The target was the ubiquinol-cytochrome c chaperone domain-containing protein from Alphaproteobacteria, possibly just one domain of it.

Target sequence: MDKKLLIDIYKKILDQSNKRFFFDKVKVSESFSSRVEIFQLNIIFVLYFCEEKKISKKFSKNLINYFLDDMESAIREIGVSETSIGRKKRIIAENFYGRLYSYTEIFKNKKLDKKLIEKKLKKNFKSSEIEYGSLLRYIVLNINLFSRLNKISFINLDFDYVDLE

Starting minibinder: GVEDLSPEEKAELEPILVRKFAFMEAVIKGLQDAYYKAQANGGSEEVLDAINELIVQSELIKIDTRGKIRLARA

Predicted complex (target, then binder):
């Protein structure tokens, strides 16, 4: 059961991160690194929810490990050598935990600091082409949704992220 | 709750919940349209935030309704 929930949640995060509005409306690049930034952001909403609603820390750990394993598979497919895999996976993990910490520190505040959020987005996505106002709105909508989502809806997969139109 | 209803009661309730779900989808679409119109017309940040709040509240109602549909179909 826990493995099925983990896989189903991961698929929901992946499906959300592939939604066309990120690329067509927000103007995020379709590059691997930009797609990983979107994916990490959408994972972090779920991890924040799990922390706030006291969902099992084991589930959160397993979700992060599933992501890191998936990233390892991706770098193997592009030809990263076996001797480099461990080091590159560690760098990916360190970068993810850095984002997890910085985003969740902002999300904890009762009043979201929109300017600070936008600054973090610009640092992470590193693109002048992105409609950061739209991306900021996406974050505001979804952190508000996840902060109010109940455990039962989450466990039963009876929820969706808020999409931009 | 819905899980405690008889099969006959669930069969009567299910189409009502489906219509409510569709209504909530229309409400959310209308609110998103209202947001973009307010933004285009120079609406204050306070007005835009209020519309976003209504969108979130409506999404939560839609989520709850979907859960009830699932229970009625079980």
């Amino acid at each position: 059961m826990d493995k099925k929930l983990l896989i189903d949640i991961y698929k929901k995060i992946l499906d959300q991160s592939n939604k066309r509005f990120f690329f067509d409306k927000v103007k995020v690049s379709e590059s691997f690194s930009s797609r990983v930034e979107i994916f990490q952001l959408n994972i972090i909403f779920v991890l924040y929810f799990c922390e706030e609603k006291k969902i099992s820390k084991k589930f959160s750990k397993n979700l992060i490990n599933y992501f890191l394993d998936d990233m390892e598979s991706a770098i193997r497919e592009i030809g990263v050598s076996e001797t480099s895999i461990g080091r590159k996976k560690r760098i990916i993990a360190e970068n993810f935990y850095g984002r997890l910490y910085s985003y969740t520190e902002i999300f904890k505040n009762k009043k979201l600091d929109k300017k600070l959020i936008e600054k973090k987005l610009k640092k992470n996505f590193k693109s002048s082409e992105i409609e950061y106002g739209s991306l900021l709105r996406y974050i505001v909508l979804n952190i508000n949704l996840f902060s109010r989502l109940n455990k039962i809806s989450f466990i039963n997969l009876d929820f969706d992220y808020v999409d931009l139109e | 709750g819905v899980e405690d209803l008889s099969p006959e009661e669930k069969a009567e309730l299910e189409p009502i919940l489906v219509r409510k779900f569709a209504f909530m989808e229309a409400v959310i679409k209308g609110l998103q349209d209202a947001y973009y119109k307010a933004q285009a017309n120079g609406g204050s940040e306070e007005v835009l935030d209020a519309i976003n709040e209504l969108i979130v509240q409506s999404e939560l109602i839609k989520i709850d309704t979907r859960g009830k549909i699932r229970l009625a179909r079980a």

Nothing here was measured in an experiment; the structures and binding effects are all computational predictions.

The first mutant was N52→D, in the binder's second helix, where the asparagine hydrogen-bonded to target R137 and rested against L141. As a result of this mutation, predicted affinity fell sharply, and no reliable bound structure emerged. Aspartate might have seemed a natural partner for arginine, but it lacks the amide's hydrogen-bond donor, and burying a charge beside leucine was probably costly. The starting sequence remained the working design.

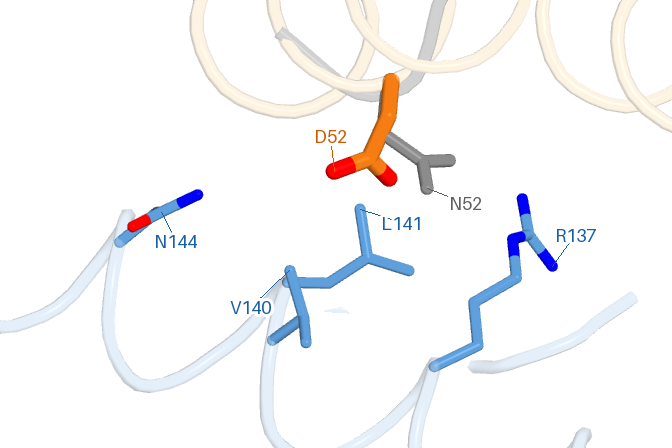
N52→D overlaid on the earlier pose near target R137 and L141, with the old side chain gray, the new one orange and target residues blue. Here and below, any dashes link polar atoms that lie close in one sampled model; the text counts only contacts that most of the models share.

Next came L60→I with R70→W, both in helix 2. L60 lay against target L145 and R148, while R70 formed a salt bridge with D158 and hydrogen-bonded to the backbone of N156. What this pair did to predicted binding was reduce it drastically, leaving the binder's placement uncertain. Tryptophan cannot keep a salt bridge, and isoleucine branches closer to the backbone than leucine, so either could have been responsible.

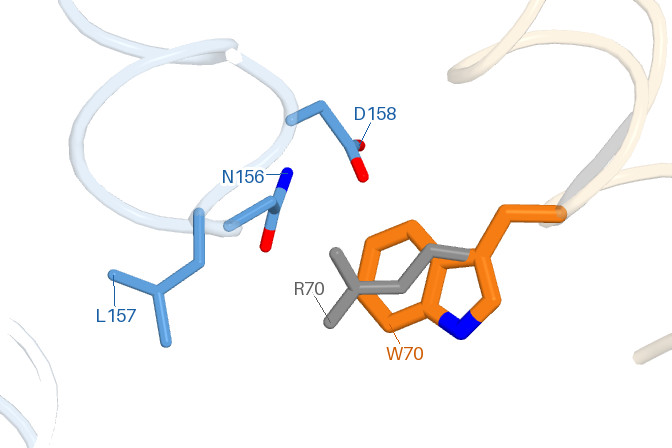
R70→W overlaid on the earlier pose, beside target N156, L157 and D158.

E59→D and I63→E followed on the same helix. The glutamate touched target V162, and the isoleucine sat in a hydrophobic patch made by L145, L149 and F159. In this mutant, modeled recognition of the target was far poorer, with no trustworthy complex. A carboxylate among those greasy side chains was the obvious suspect, although shortening residue 59 may have contributed.

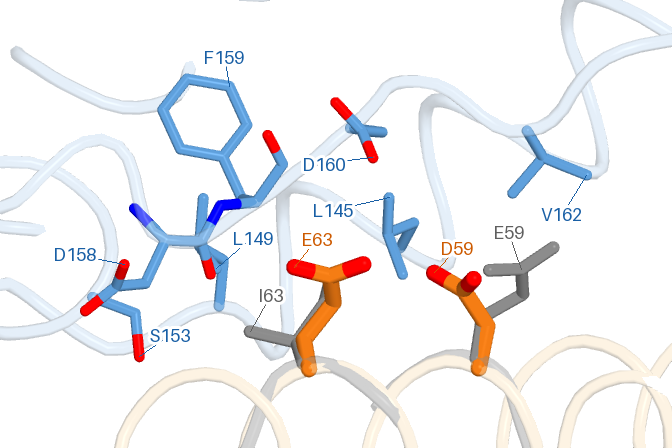
I63→E and E59→D overlaid on the earlier pose, with target L145, L149, F159 and V162.

Y35→T was paired with R70→K. The tyrosine, in helix 1, leaned on target R137, and the arginine engaged N156 and D158. Carrying both mutations, the binder was expected to attach much less firmly, and its position could not be pinned down. Threonine offers no ring for R137 to lie against. Lysine keeps the positive charge but has fewer ways to hydrogen-bond than arginine, so both changes may have mattered.

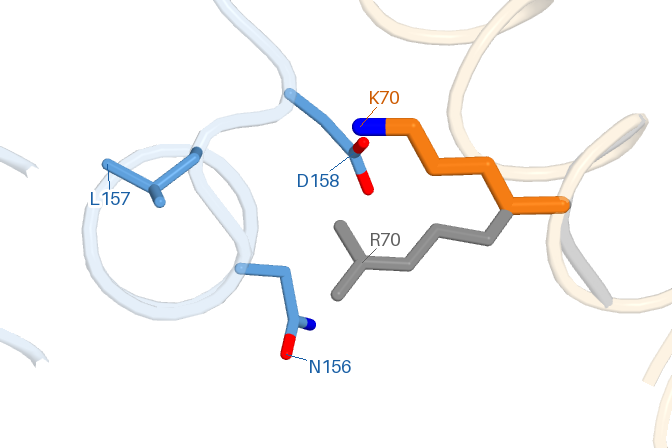
R70→K overlaid on the earlier pose, near target N156 and D158.

N52→V and I55→A changed two helix 2 residues that touched target L141, with N52 also bonding to R137. When modeled, the combination appeared to impair binding severely and gave no dependable structure. Valine cannot supply the side-chain hydrogen bond, and alanine would cover less of L141, though their effects were not separated.

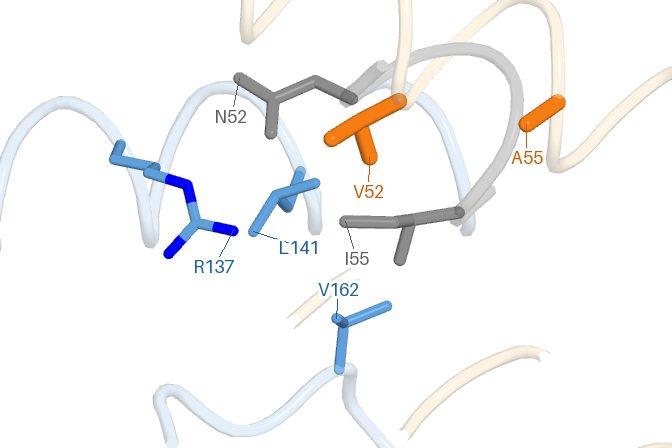
N52→V and I55→A overlaid on the earlier pose, with target R137, L141 and V162.

The next mutant combined R19→K and E59→Y. R19, in helix 1, had no consistent contact with the target, while E59 touched target V162. As a result of these mutations, predicted affinity rose substantially, and this became the working design.

K19 still made no lasting contact, but Y59 settled against target Y161 and V162 and hydrogen-bonded to the backbone of D163. Nearby, binder K62 gained a salt bridge with target D160, and binder R66 bonded to the backbone of D158 while also approaching the like-charged target K12. Binder I55 and R70 lost their packing against L141 and D158, respectively. The tyrosine was the likelier source of the gain, since it added surface and removed a negative charge beside an acidic loop, but it was never tested alone.

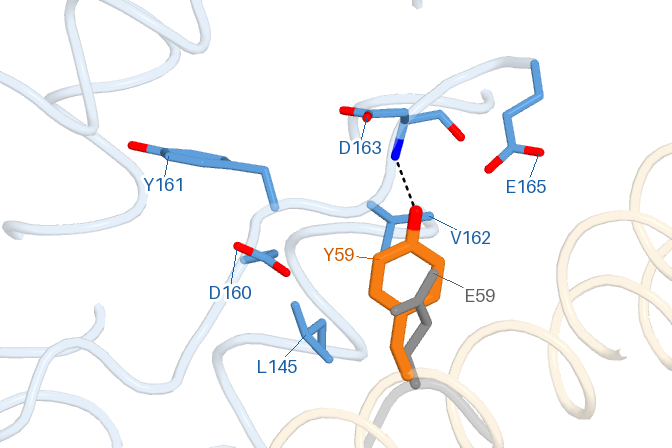
E59→Y with target Y161, V162 and D163.

On that background came Y35→S and E45→D. Y35 rested on target R137, and E45, in helix 2, made a salt bridge with K114. What the two did to computed binding was weaken it greatly. S35 hydrogen-bonded to R137, but D45 no longer held any steady contact, presumably because it was too short. Binder Y36 also lost its contacts with target K25 and R137, while I55 returned to L141. The new contacts evidently did not cover those losses.

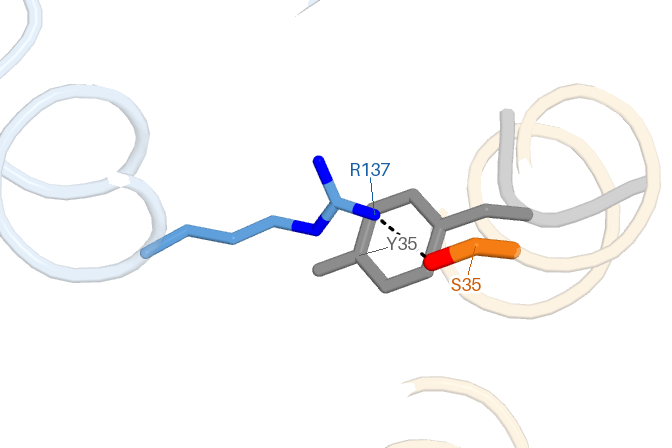
Y35→S beside target R137.

Y36→F and N52→F altered one residue on each helix. Both originals hydrogen-bonded to target R137; Y36 also touched K25 and E165, and N52 touched L141. In this mutant, predicted recognition was much poorer, and no convincing arrangement was found. Phenylalanine could make neither hydrogen bond, and at position 52 its bulk may also have crowded the interface.

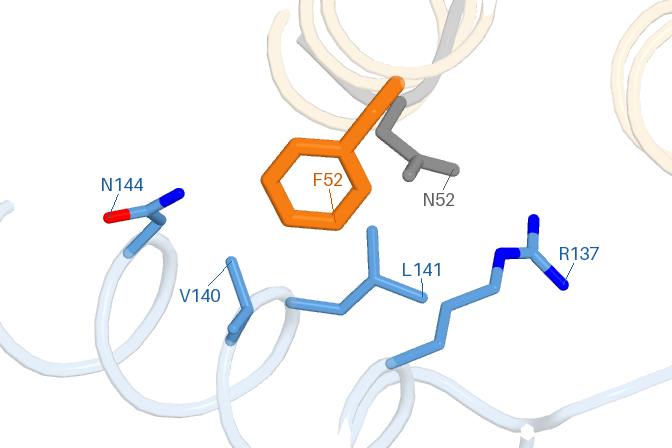
N52→F overlaid on the earlier pose, with target R137, V140, L141 and N144.

L60→F was tried alone, replacing the leucine that nestled against target L145 and R148. Carrying it, the binder was predicted to hold on far less firmly, with no reliable docking position. The side chain was still hydrophobic, so shape was the likely problem. A snug site suited to leucine would also fit the earlier result with isoleucine, though that mutant had a second change.

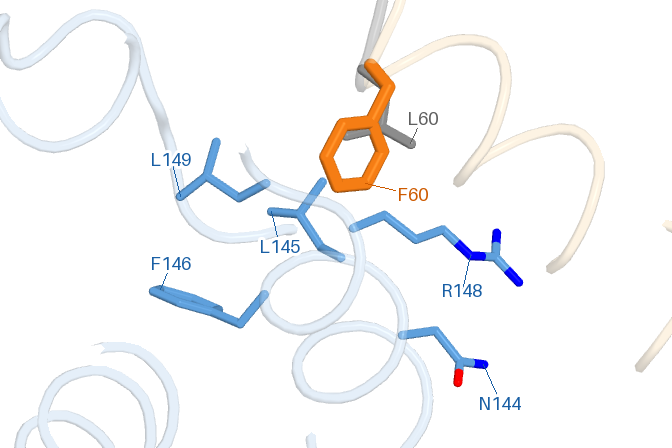
L60→F overlaid on the earlier pose, among target N144, L145, R148 and L149.

Q32→E changed a helix 1 glutamine that hydrogen-bonded to target R137 and the backbone of D163 and touched E165. In the model, it appeared to enhance binding, and it joined R19→K and E59→Y in the working design. E32 gave up the backbone bond but formed a salt bridge with R137 and stayed against E165. Glutamate has nearly the same shape as glutamine, so it probably added a favorable charge pair with little disturbance.

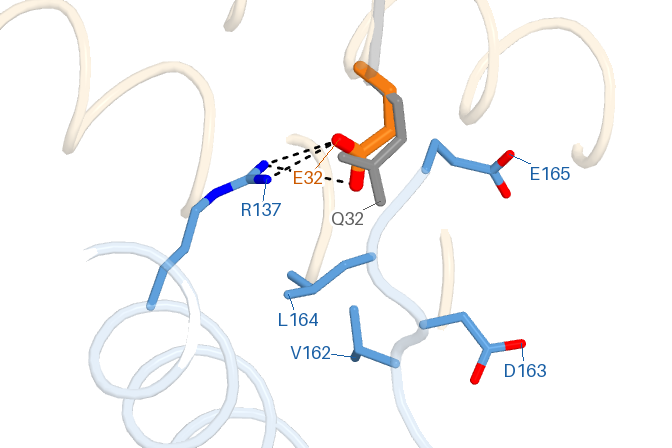
Q32→E with target R137, D163 and E165.

E32→Y was then combined with I55→Q. E32 paired with target R137 and touched E165, whereas I55 by now only grazed R137, L141 and V162. As a result of the pair, predicted affinity decreased. Y32 lay against D163 and E165 and bonded to the D163 backbone, Q55 met L141, and binder Y59 picked up contact with target Y161. The lost salt bridge plausibly outweighed these additions, although Q55 could have shared the blame.

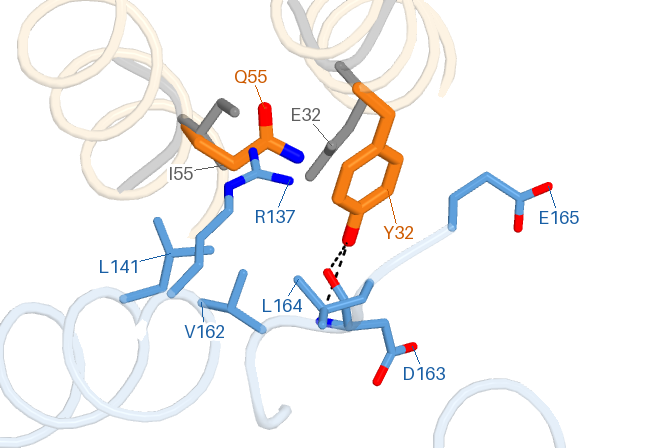
E32→Y and I55→Q with target R137, L141, D163 and E165.

Y35→F removed just the hydroxyl from the binder ring that lay on target R137. What it did to predicted binding was essentially nothing, and the working design kept its tyrosine. F35 rested on R137 as before, suggesting that the ring was the useful part. Aromatic faces often associate well with arginine's flat, positively charged end.

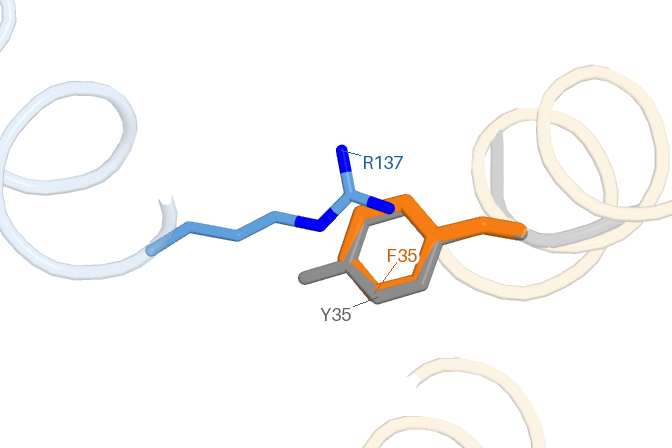
Y35→F beside target R137.

E53→M replaced a helix 2 glutamate that formed a salt bridge with target R148. In this mutant, computed recognition was poorer. Methionine lay against N144 instead. Elsewhere, binder K29 paired with target E165, and binder R66 gained a bond to the F159 backbone while losing its packing on D158. The charge pair with R148 was apparently worth more than these replacements.

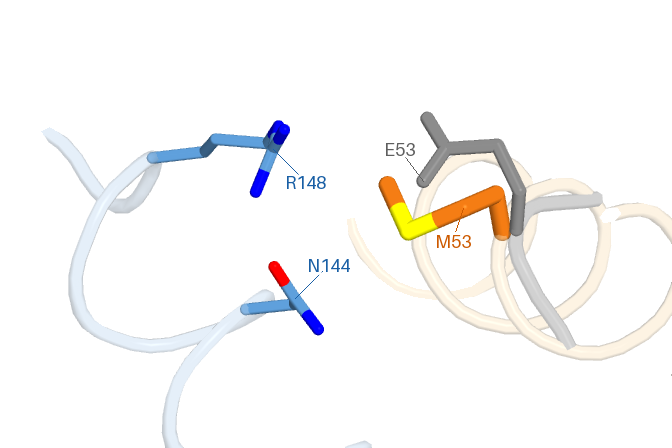
E53→M with target N144 and R148.

Y35→Q came with Q57→F. The tyrosine sat on target R137, and Q57, in helix 2, only brushed R148. Carrying both, the binder was expected to attach far more weakly, and the modeled complex was unreliable. Losing the ring at 35 fit the threonine and serine mutants, but all three included another mutation, and here a bulky F57 could also have interfered.

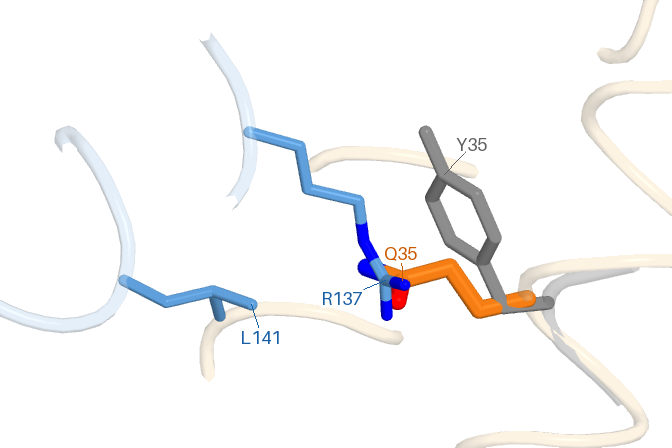
Y35→Q overlaid on the earlier pose, near target R137 and L141.

E32→F was a single change to the glutamate that paired with target R137 and touched E165. When modeled, it appeared to impair binding. F32 made contact with R137, L164 and E165, and binder I55 moved back against L141. Although a ring seemed to suit R137 from position 35, from position 32 it was apparently a poor substitute for a negative charge.

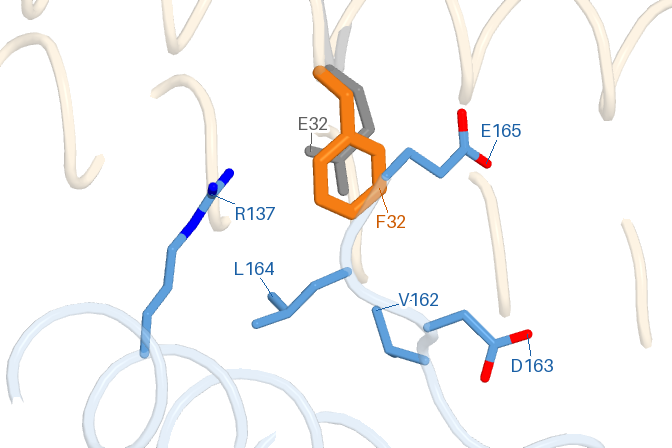
E32→F with target R137, L164 and E165.

E32→L and N52→S replaced two partners of target R137, one supplying a salt bridge and the other a hydrogen bond. As a result, predicted affinity dropped steeply. L32 merely skimmed D163 and E165, and S52 hardly reached L141. Binder I55 and Y59 gained contacts with target L141 and L145, respectively, but losing both polar links to R137 probably counted for more.

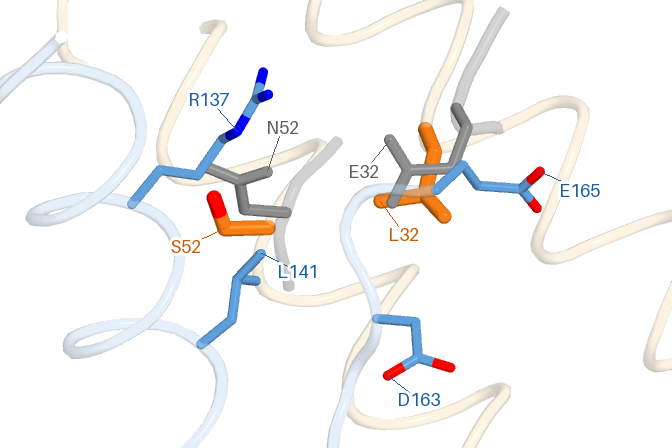
E32→L and N52→S with target R137, L141, D163 and E165.

The best design overall therefore carried R19→K, Q32→E and E59→Y. It was predicted to bind much better than the starting sequence, with a confidently modeled interface.

Final sequence: GVEDLSPEEKAELEPILVKKFAFMEAVIKGLEDAYYKAQANGGSEEVLDAINELIVQSYLIKIDTRGKIRLARA

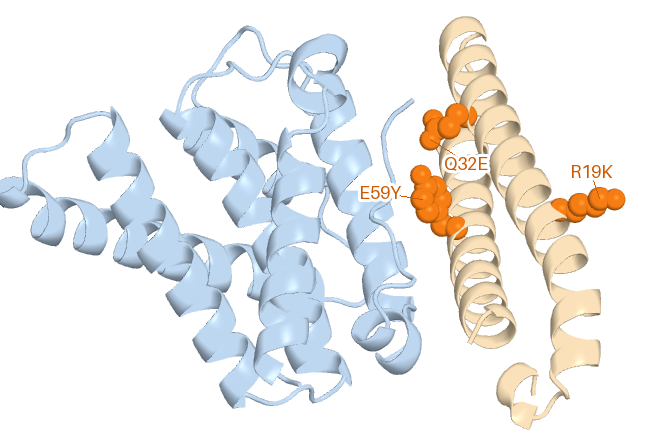
The final complex, with the target pale blue, the binder pale orange and the side chains that differ from the start shown as orange spheres.

The predictions favored a binder that surrounded target R137 with complementary side chains: glutamate at 32, tyrosine or phenylalanine at 35, and hydrogen bonds from Y36 and N52. Every mutant that replaced N52 fared much worse, including the single change to aspartate, so the benefit of an acid near R137 depended on its position.

Along helix 2, the favored designs kept V56, L60 and I63 against the hydrophobic surface around target L141, L145, L149 and F159, with tyrosine at 59 covering V162 and bonding to the D163 backbone. Charge pairs bordered that core. Binder E45 and D49 met target K114, and E53 met R148, while binder K62, R66 and R70 engaged target D158 and D160.

The clearest things to avoid, on these predictions, were aspartate at 52, phenylalanine at 60, and trading the salt bridges at 32 or 53 for hydrophobic contact. Removing the ring at 35, putting a charge at 63, shortening E45 and replacing Y36 or R70 also looked unfavorable, but that evidence came only from paired mutations.